Minibinder design against a putative Se/S carrier protein-like domain

The target was a putative Se/S carrier protein-like domain-containing protein from the Cyanobacteriota/Melainabacteria group, possibly just one domain of it. Its site comprised a helix face, neighbouring strands and a loop rich in proline and glycine.

Target sequence: MGESVLHKDNNTVQMRTILTFPTLHQVLAAEKALRNNEPTKTAARPTPTPPGLGSAICGMSLELLEKENLPKVLECLAKSSLNPAGVHEV

Starting 88-residue minibinder: NMLEAIKKKASPGNIRELLKEAEKFKKELKKKKGKGGKKALKEFKKKFGKFYPDIDEVEEYVDEDEDLIRILIIMAETMKESSKALLS

The two are predicted to dock like this:
Amino acid sequence: MGESVLHKDNNTVQMRTILTFPTLHQVLAAEKALRNNEPTKTAARPTPTPPGLGSAICGMSLELLEKENLPKVLECLAKSSLNPAGVHEV
Amino acid sequence: NMLEAIKKKASPGNIRELLKEAEKFKKELKKKKGKGGKKALKEFKKKFGKFYPDIDEVEEYVDEDEDLIRILIIMAETMKESSKALLS
Repeated sequence: MGESVLHKDNNTVQMRTILTFPTLHQVLAAEKALRNNEPTKTAARPTPTPPGLGSAICGMSLELLEKENLPKVLECLAKSSLNPAGVHEV
Repeated sequence: NMLEAIKKKASPGNIRELLKEAEKFKKELKKKKGKGGKKALKEFKKKFGKFYPDIDEVEEYVDEDEDLIRILIIMAETMKESSKALLS
């Protein structure tokens, strides 16, 4: 009875949005750029890179706290010439 | 990358010790509750610095001890997972 009323009407899946970078320098620079840009100040956090996202990728990545922030995060990073190597849903 | 750095610079017996040291270091960092980041970075460099060519740049991007502790925890986790992968 308990879990039988779990209605997932929206079919919503919680996915992690991960930005990967080639080097530790770029990850740290990207995190600083986002922190220093008011619209993205709290949009991302460092995280260990999930497995399977590439062999030429730093073991540290940035995770978006909300996927809806992706456009303004990418805009900020582009202005700083710090575009991620990849954007991944995991 | 980290796997290649460990393979080049550590013997098989040393990789098992590296795994143990990284796990211990991560646990100690979590007990600091965001304090003592600069001292922790100094110790991290001493134990693991040769596996992180960019290690001297960390202080250029991270100013606060809380942030430094958080970054070091992630770096220790990366060391642990890479060492574990090489032992399997």

All structures and binding effects described here were predicted by computation, not measured in a laboratory.

At the start, binder Asp54, Glu57, Val58 and Tyr61, in and just before helix 4, met the target helix around Leu24, His25 and Leu28. Binder Ile71, Ile74 and Met75, in helix 5, lay against target Met60, with Ile74 also covering target Pro46, Thr47 and Pro48. Binder Asn1 hydrogen-bonded to the backbone of target Ser55.

Design 1 combined N1S, M2F, T78A and S82N. Once these were in place, the binder was predicted to bind far more tightly. Binder Met2, in helix 1, had made no steady contact, whereas Phe2 packed against target Cys58 and Gly59 and formed a backbone hydrogen bond with Ser55. Binder Ser1 rested on target Gly52 instead of bonding to Ser55. In helix 5, Ala78 settled on target Pro48 and Gly59, where threonine had only grazed Gly59, and Asn82 made a new contact with target Pro51. The pose shifted, bringing binder Leu3, Ala5 and Tyr52 onto the target loop. A flat ring and a small methyl group plausibly suited the exposed backbone around glycine, though no edit could be credited alone. All four were carried forward.

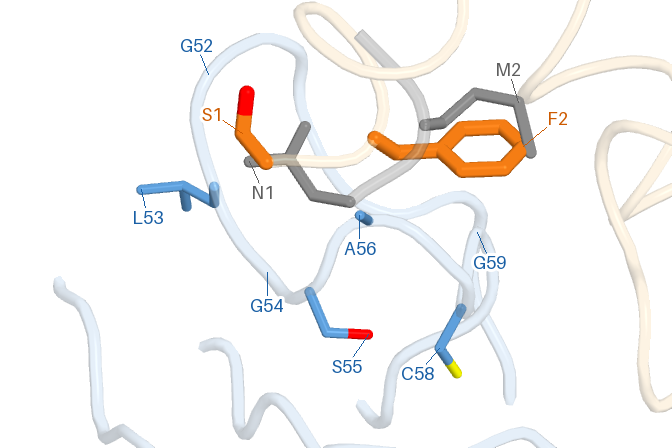
M2F and N1S near target Gly52, Ser55, Cys58 and Gly59, with the old binder laid onto the new pose, old side chains gray, new ones orange and target residues blue. Dashes in these pictures mark polar contacts in a single prediction; some don't hold up in repeat predictions, and the text doesn't count them.

Design 2 carried F2Q, E57S and E81I. According to the structural model, they left binding about the same. Binder Gln2 only brushed target Ile57, Cys58 and Gly59, and neighbouring binder residues left the loop as the pose shifted. Binder Ser57 lay against target His25 as glutamate had, while Ile81 turned a glancing contact with target Pro48 and Pro51 into packing. That nonpolar gain may have offset the loss of the ring. The edits were not kept.

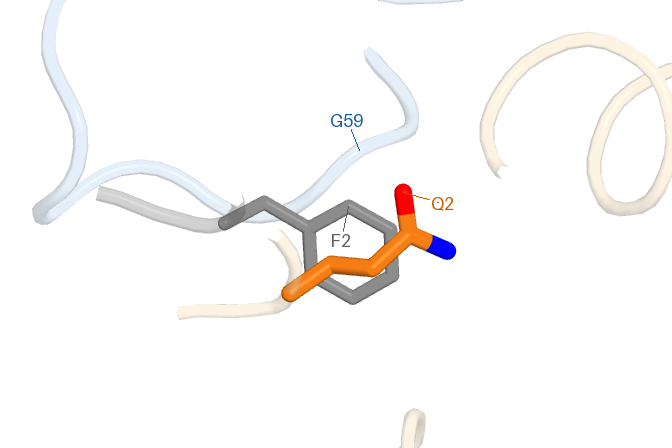
F2Q beside target Gly59, with the old binder laid onto the new pose.

Design 3 paired F2L with I74V. Relative to the best design so far, they made the predicted interaction weaker. Binder Leu2 retained target Gly59 but lost Cys58 and the bond to Ser55, and binder Ser1, Leu3 and Ala5 came off the loop. Binder Val74 reached the same target residues as isoleucine, so the visible loss lay around helix 1, although valine may also have filled its space less well.

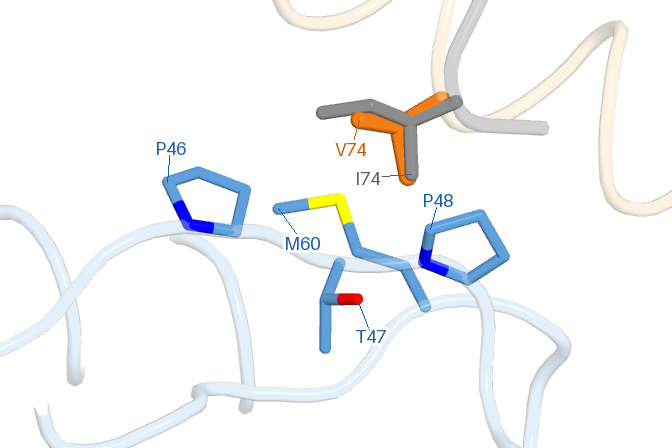
I74V among target Pro46, Thr47, Pro48 and Met60.

Design 4, with I74Y, E77F and E81I, was expected to bind far less strongly. These helix 5 positions had all faced target Pro48, with binder Ile74 also covering the adjoining strands. No reliable pose emerged, so the new contacts were unknown. The large rings may have crowded a closely fitting helix.

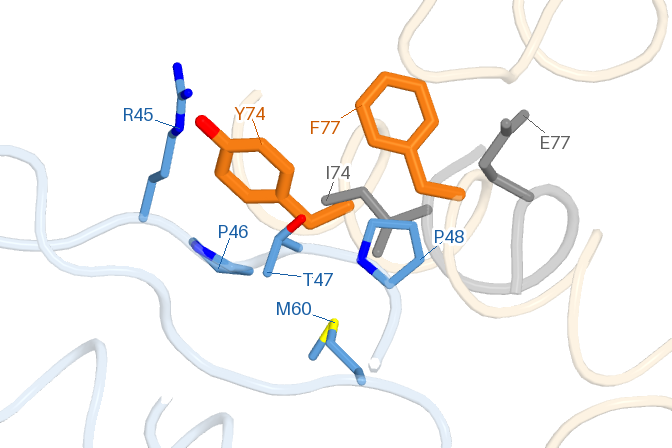
I74Y and E77F with target Arg45, Pro46, Thr47, Pro48 and Met60.

Design 5 introduced R70I and E77L. Against the best design so far, they were predicted to make a much poorer binder. Binder Arg70 had skimmed target Pro46, and binder Glu77 had leaned on target Pro48. The variant could not be placed with confidence, so contacts did not explain the cost of making these charged positions nonpolar.

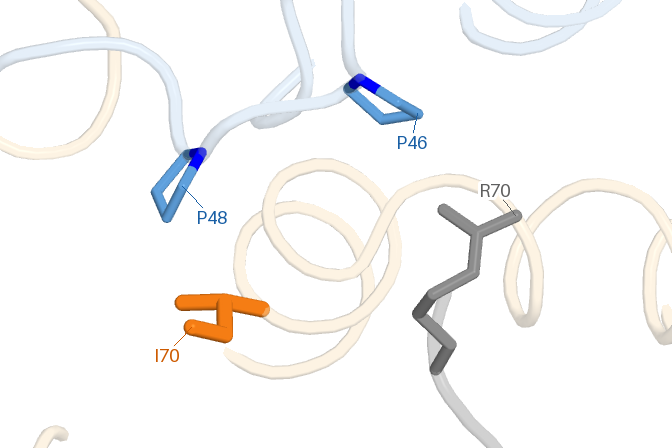
R70I near target Pro46 and Pro48, with the variant laid onto the earlier design's pose.

Design 6 contained F2I, N82G and A85K. With the binder carrying these, its computed affinity fell sharply. Binder Ile2 formed a backbone hydrogen bond with target Ile57 but lacked the ring's packing on Cys58 and Gly59. Binder Asn82 and Ala85 had both touched target Pro51, and neither replacement did. Helices 1 and 5 thus both lost hold of the loop, and glycine may also have destabilized helix 5.

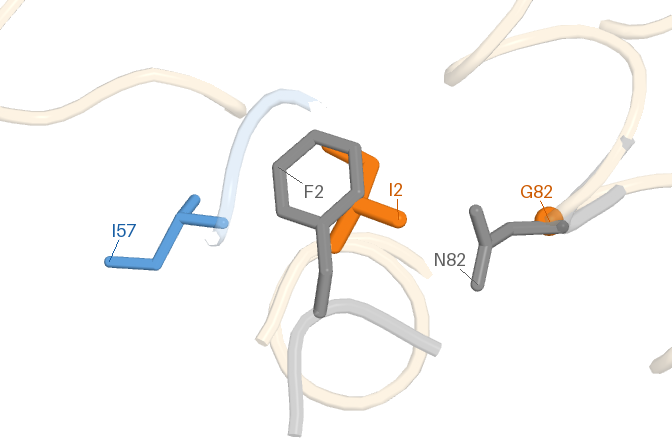
F2I and N82G with target Ile57, the old binder laid onto the new pose.

Design 7 combined F2N, F51W and Y61Q. Once these were made, the modelled binder held the target far more loosely. Binder Tyr61 had hydrogen-bonded to target His25 and spread across His25, Leu28 and Ala29, whereas Gln61 merely grazed target Leu24 and His25. In a shifted pose, binder Asn2 had no steady contact, and Trp51 lost phenylalanine's light touch on target Ala56 and Ile57. Removing aromatic packing from both the target helix and the loop was a likely cause.

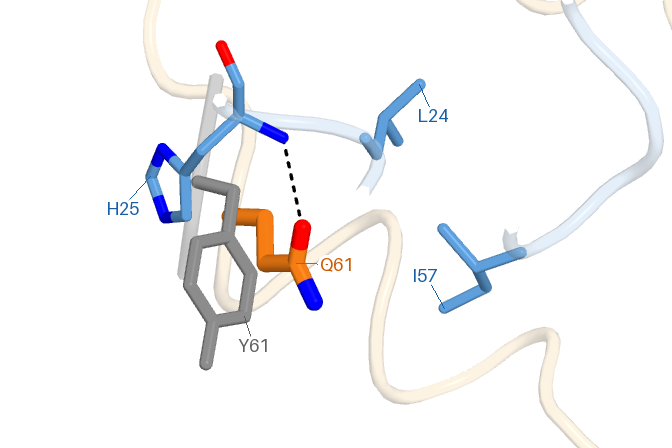
Y61Q with target Leu24, His25 and Ile57, the old binder laid onto the new pose.

Design 8 paired I74Y with A78G, which according to the model greatly decreased binding. Binder Tyr74 still covered target Pro46, Thr47 and Pro48 but missed Met60. Without alanine's methyl group, binder Gly78 scarcely reached target Pro48 and Gly59, and helix 1 also lost loop contacts. Too much bulk at one turn of helix 5 and too little at the next may have spoiled the fit.

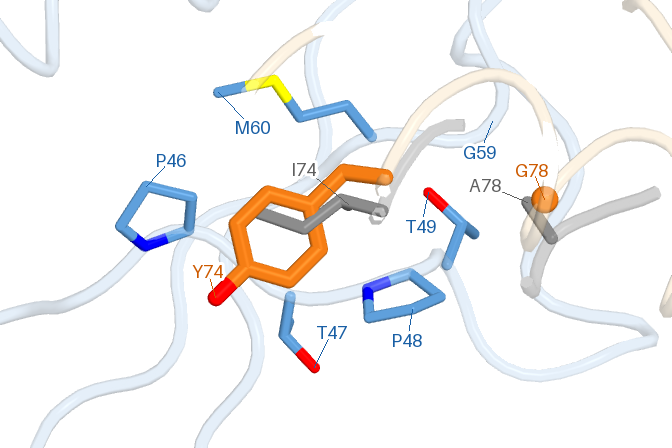
I74Y and A78G with target Pro46 to Thr49, Gly59 and Met60.

Design 9 carried R70I and N82I. Relative to the best design so far, the predicted interaction was much weaker. Binder Ile70 lost arginine's faint contact with target Pro46, and binder Ile82 only skimmed target Pro51, where asparagine had packed. The binder's N-terminal residues also shed loop contacts. Extra hydrophobicity apparently did not ensure a closer fit against these prolines.

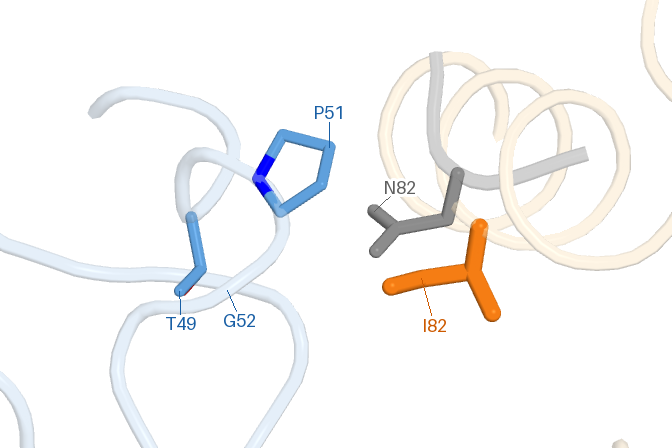
N82I beside target Thr49, Pro51 and Gly52.

Design 10, with F2G, L3Q, F51P and I55T, probably bound far less strongly, going by the prediction. Binder Phe2 and Leu3 had packed against the target loop, while binder Phe51 had lightly touched that loop and binder Ile55 had brushed target Leu24. The variant had no dependable pose. Removing so many nonpolar side chains could have harmed the fold as well as the interface.

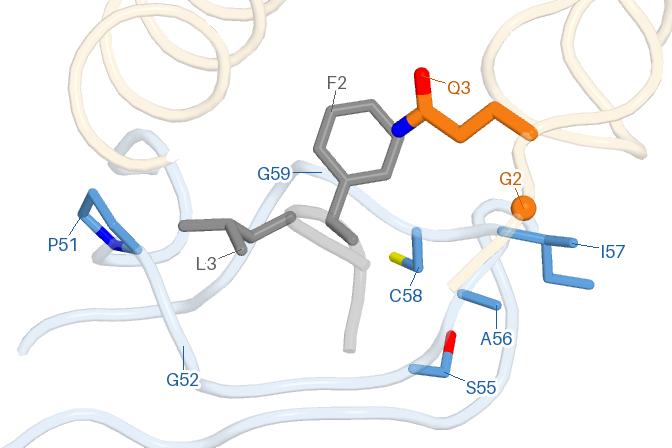
F2G and L3Q near target Pro51, Gly52 and Ser55 to Gly59, with the variant laid onto the earlier design's pose.

Design 11 introduced A5I and F25M. Against the best design so far, still design 1, they were predicted to make a better binder. Binder Ala5 had rested on target Ala56, whereas Ile5 only grazed target Ile57. Binder position 25, in helix 2, had no steady target contact before or after. The backbone hydrogen bond between binder Phe2 and target Ser55 gave way to one between binder Ser1 and target Gly54, and binder Asp54 and Glu57 regained hydrogen bonds to target His25. The benefit may therefore have been indirect, through the binder's internal packing. Both edits were carried forward.

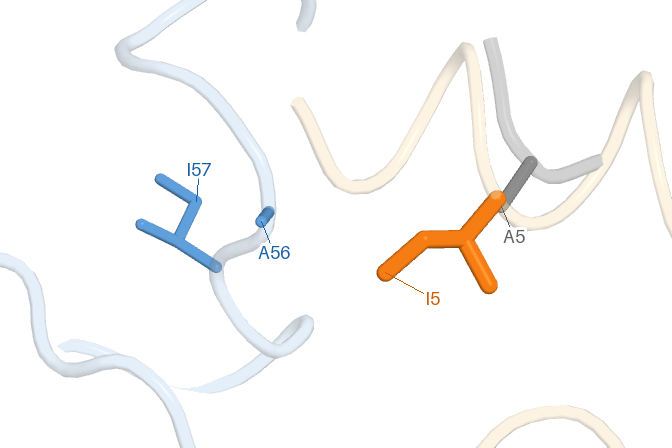
A5I beside target Ala56 and Ile57.

Design 12 added E17K, E60K and M79L. With the binder carrying these, its predicted affinity rose. None of the new side chains, in helices 2, 4 and 5, touched the target steadily, and of the old ones only Glu60 had brushed it, at target Lys32. Binder Tyr52 gained packing on target Cys58, while binder Glu57 lost its hydrogen bond to target His25. These small changes did not clearly explain the gain. All three edits were carried forward.

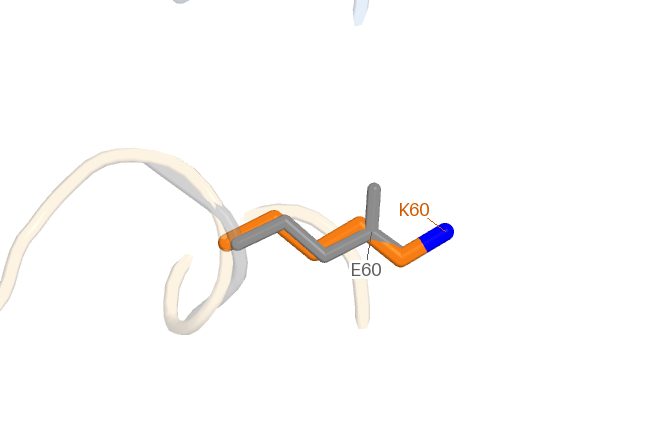
E60K, with no target residue close enough to be drawn.

Design 13 paired I55V with I74Q. Once these were in place, the binder was predicted to bind far more loosely. Binder Ile55 had by now packed against target Leu24, which the shorter valine hardly reached. Binder Gln74 hydrogen-bonded to the backbone of target Pro46 and kept Pro48 and Met60, but gave up packing on Pro46 and Thr47. The new bond presumably did not repay the lost packing and the cost of burying an amide.

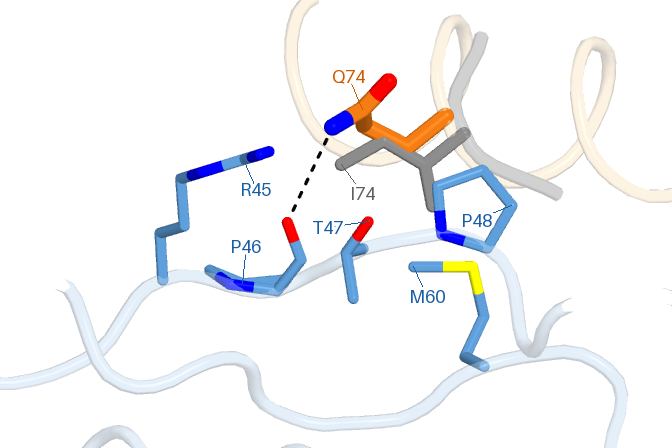
I74Q among target Arg45, Pro46, Thr47, Pro48 and Met60.

Design 14 carried D54F and I74Y. According to the structural model, they decreased binding by a wide margin. Binder Asp54 had hydrogen-bonded to the backbone of target Leu24 and His25, as suits a carboxylate at the start of a helix. Phenylalanine could not do this and, in a different pose, lay on target Cys58. Binder Tyr74 met target Arg45 and Pro46, leaving Thr47, Pro48 and Met60.

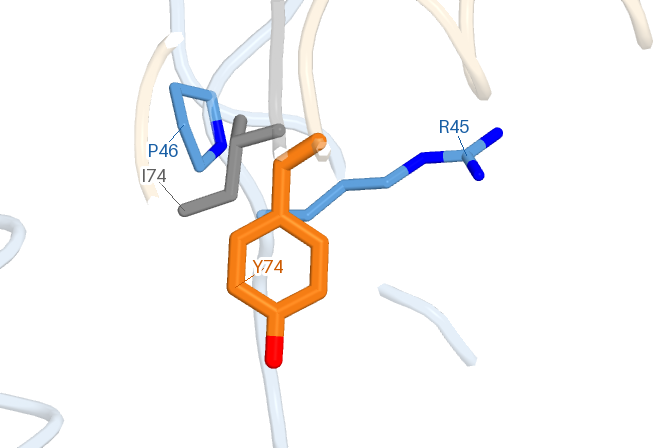
I74Y beside target Arg45 and Pro46, with the old binder laid onto the new pose.

Design 15 combined F2L, N14E and Y61H. Relative to the best design so far, they made the computed interaction much weaker. Binder His61 kept the hydrogen bond and packing with target His25 but lost Leu28, Ala29 and Lys32, suggesting that tyrosine's reach mattered beyond its bond. Binder Leu2 left target Cys58 and Gly59 and only brushed Ile57. Binder position 14, in a loop, stayed out of the interface.

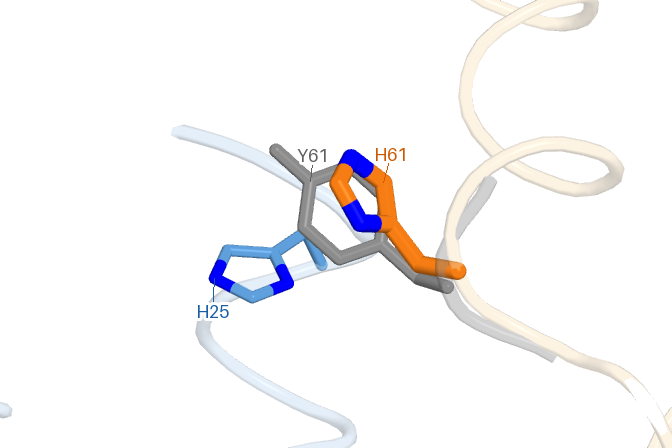
Y61H beside target His25, with the old binder laid onto the new pose.

Design 16, with F2L, I55D and N82T, was expected to bind far less strongly. Binder Leu2 kept target Gly59 but not Cys58. Binder Asp55 lost target Leu24, plausibly because a charge suited that nonpolar surface poorly. Binder Asn82 had by then hydrogen-bonded to the backbone of target Thr49 as well as touching Pro51, and threonine did neither.

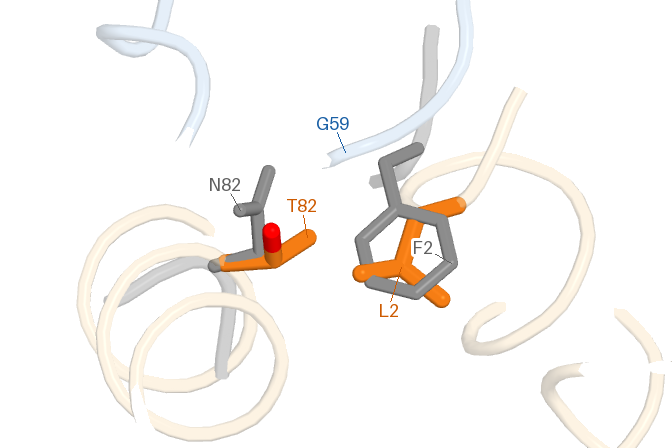
F2L and N82T with target Gly59, the old binder laid onto the new pose.

The best design overall was design 12, carrying N1S, M2F, A5I, E17K, F25M, E60K, T78A, M79L and S82N. Its interface was modelled with confidence, and it was predicted to bind far better than the starting binder.

Final sequence: SFLEIIKKKASPGNIRKLLKEAEKMKKELKKKKGKGGKKALKEFKKKFGKFYPDIDEVEKYVDEDEDLIRILIIMAEALKENSKALLS

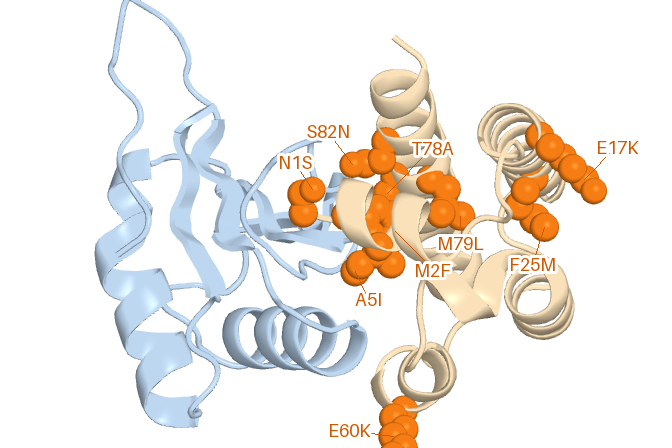
The whole final complex, with the target pale blue, the binder pale orange and side chains that differ from the start as orange spheres.

The predictions favored a binder that held the target's helix, strands and loop together, although edits always came in groups and single-residue roles remained inferences. On the helix, they favored binder Asp54 for backbone hydrogen bonds, nonpolar Ile55 and Val58 against target Leu24, and the long aromatic Tyr61 across target His25 to Lys32. On the strands, they favored aliphatic binder Ile74 spanning target Pro46 to Pro48 and Met60, with small Ala78 one turn along the binder helix. On the loop, they favored binder Phe2 over target Cys58 and Gly59, nonpolar binder Leu3 and Ala85 on target Pro51, and the amide of binder Asn82 at target Thr49.

The changes to avoid, as predicted, were tyrosine or glutamine at binder position 74, shorter side chains at 55 and 61, glycine in helix 5, replacement of Asp54 or Asn82, and nonpolar replacements for Arg70 or Glu77. Replacing binder Phe2 was tolerated only in the design where Ile81 added packing on the target's prolines.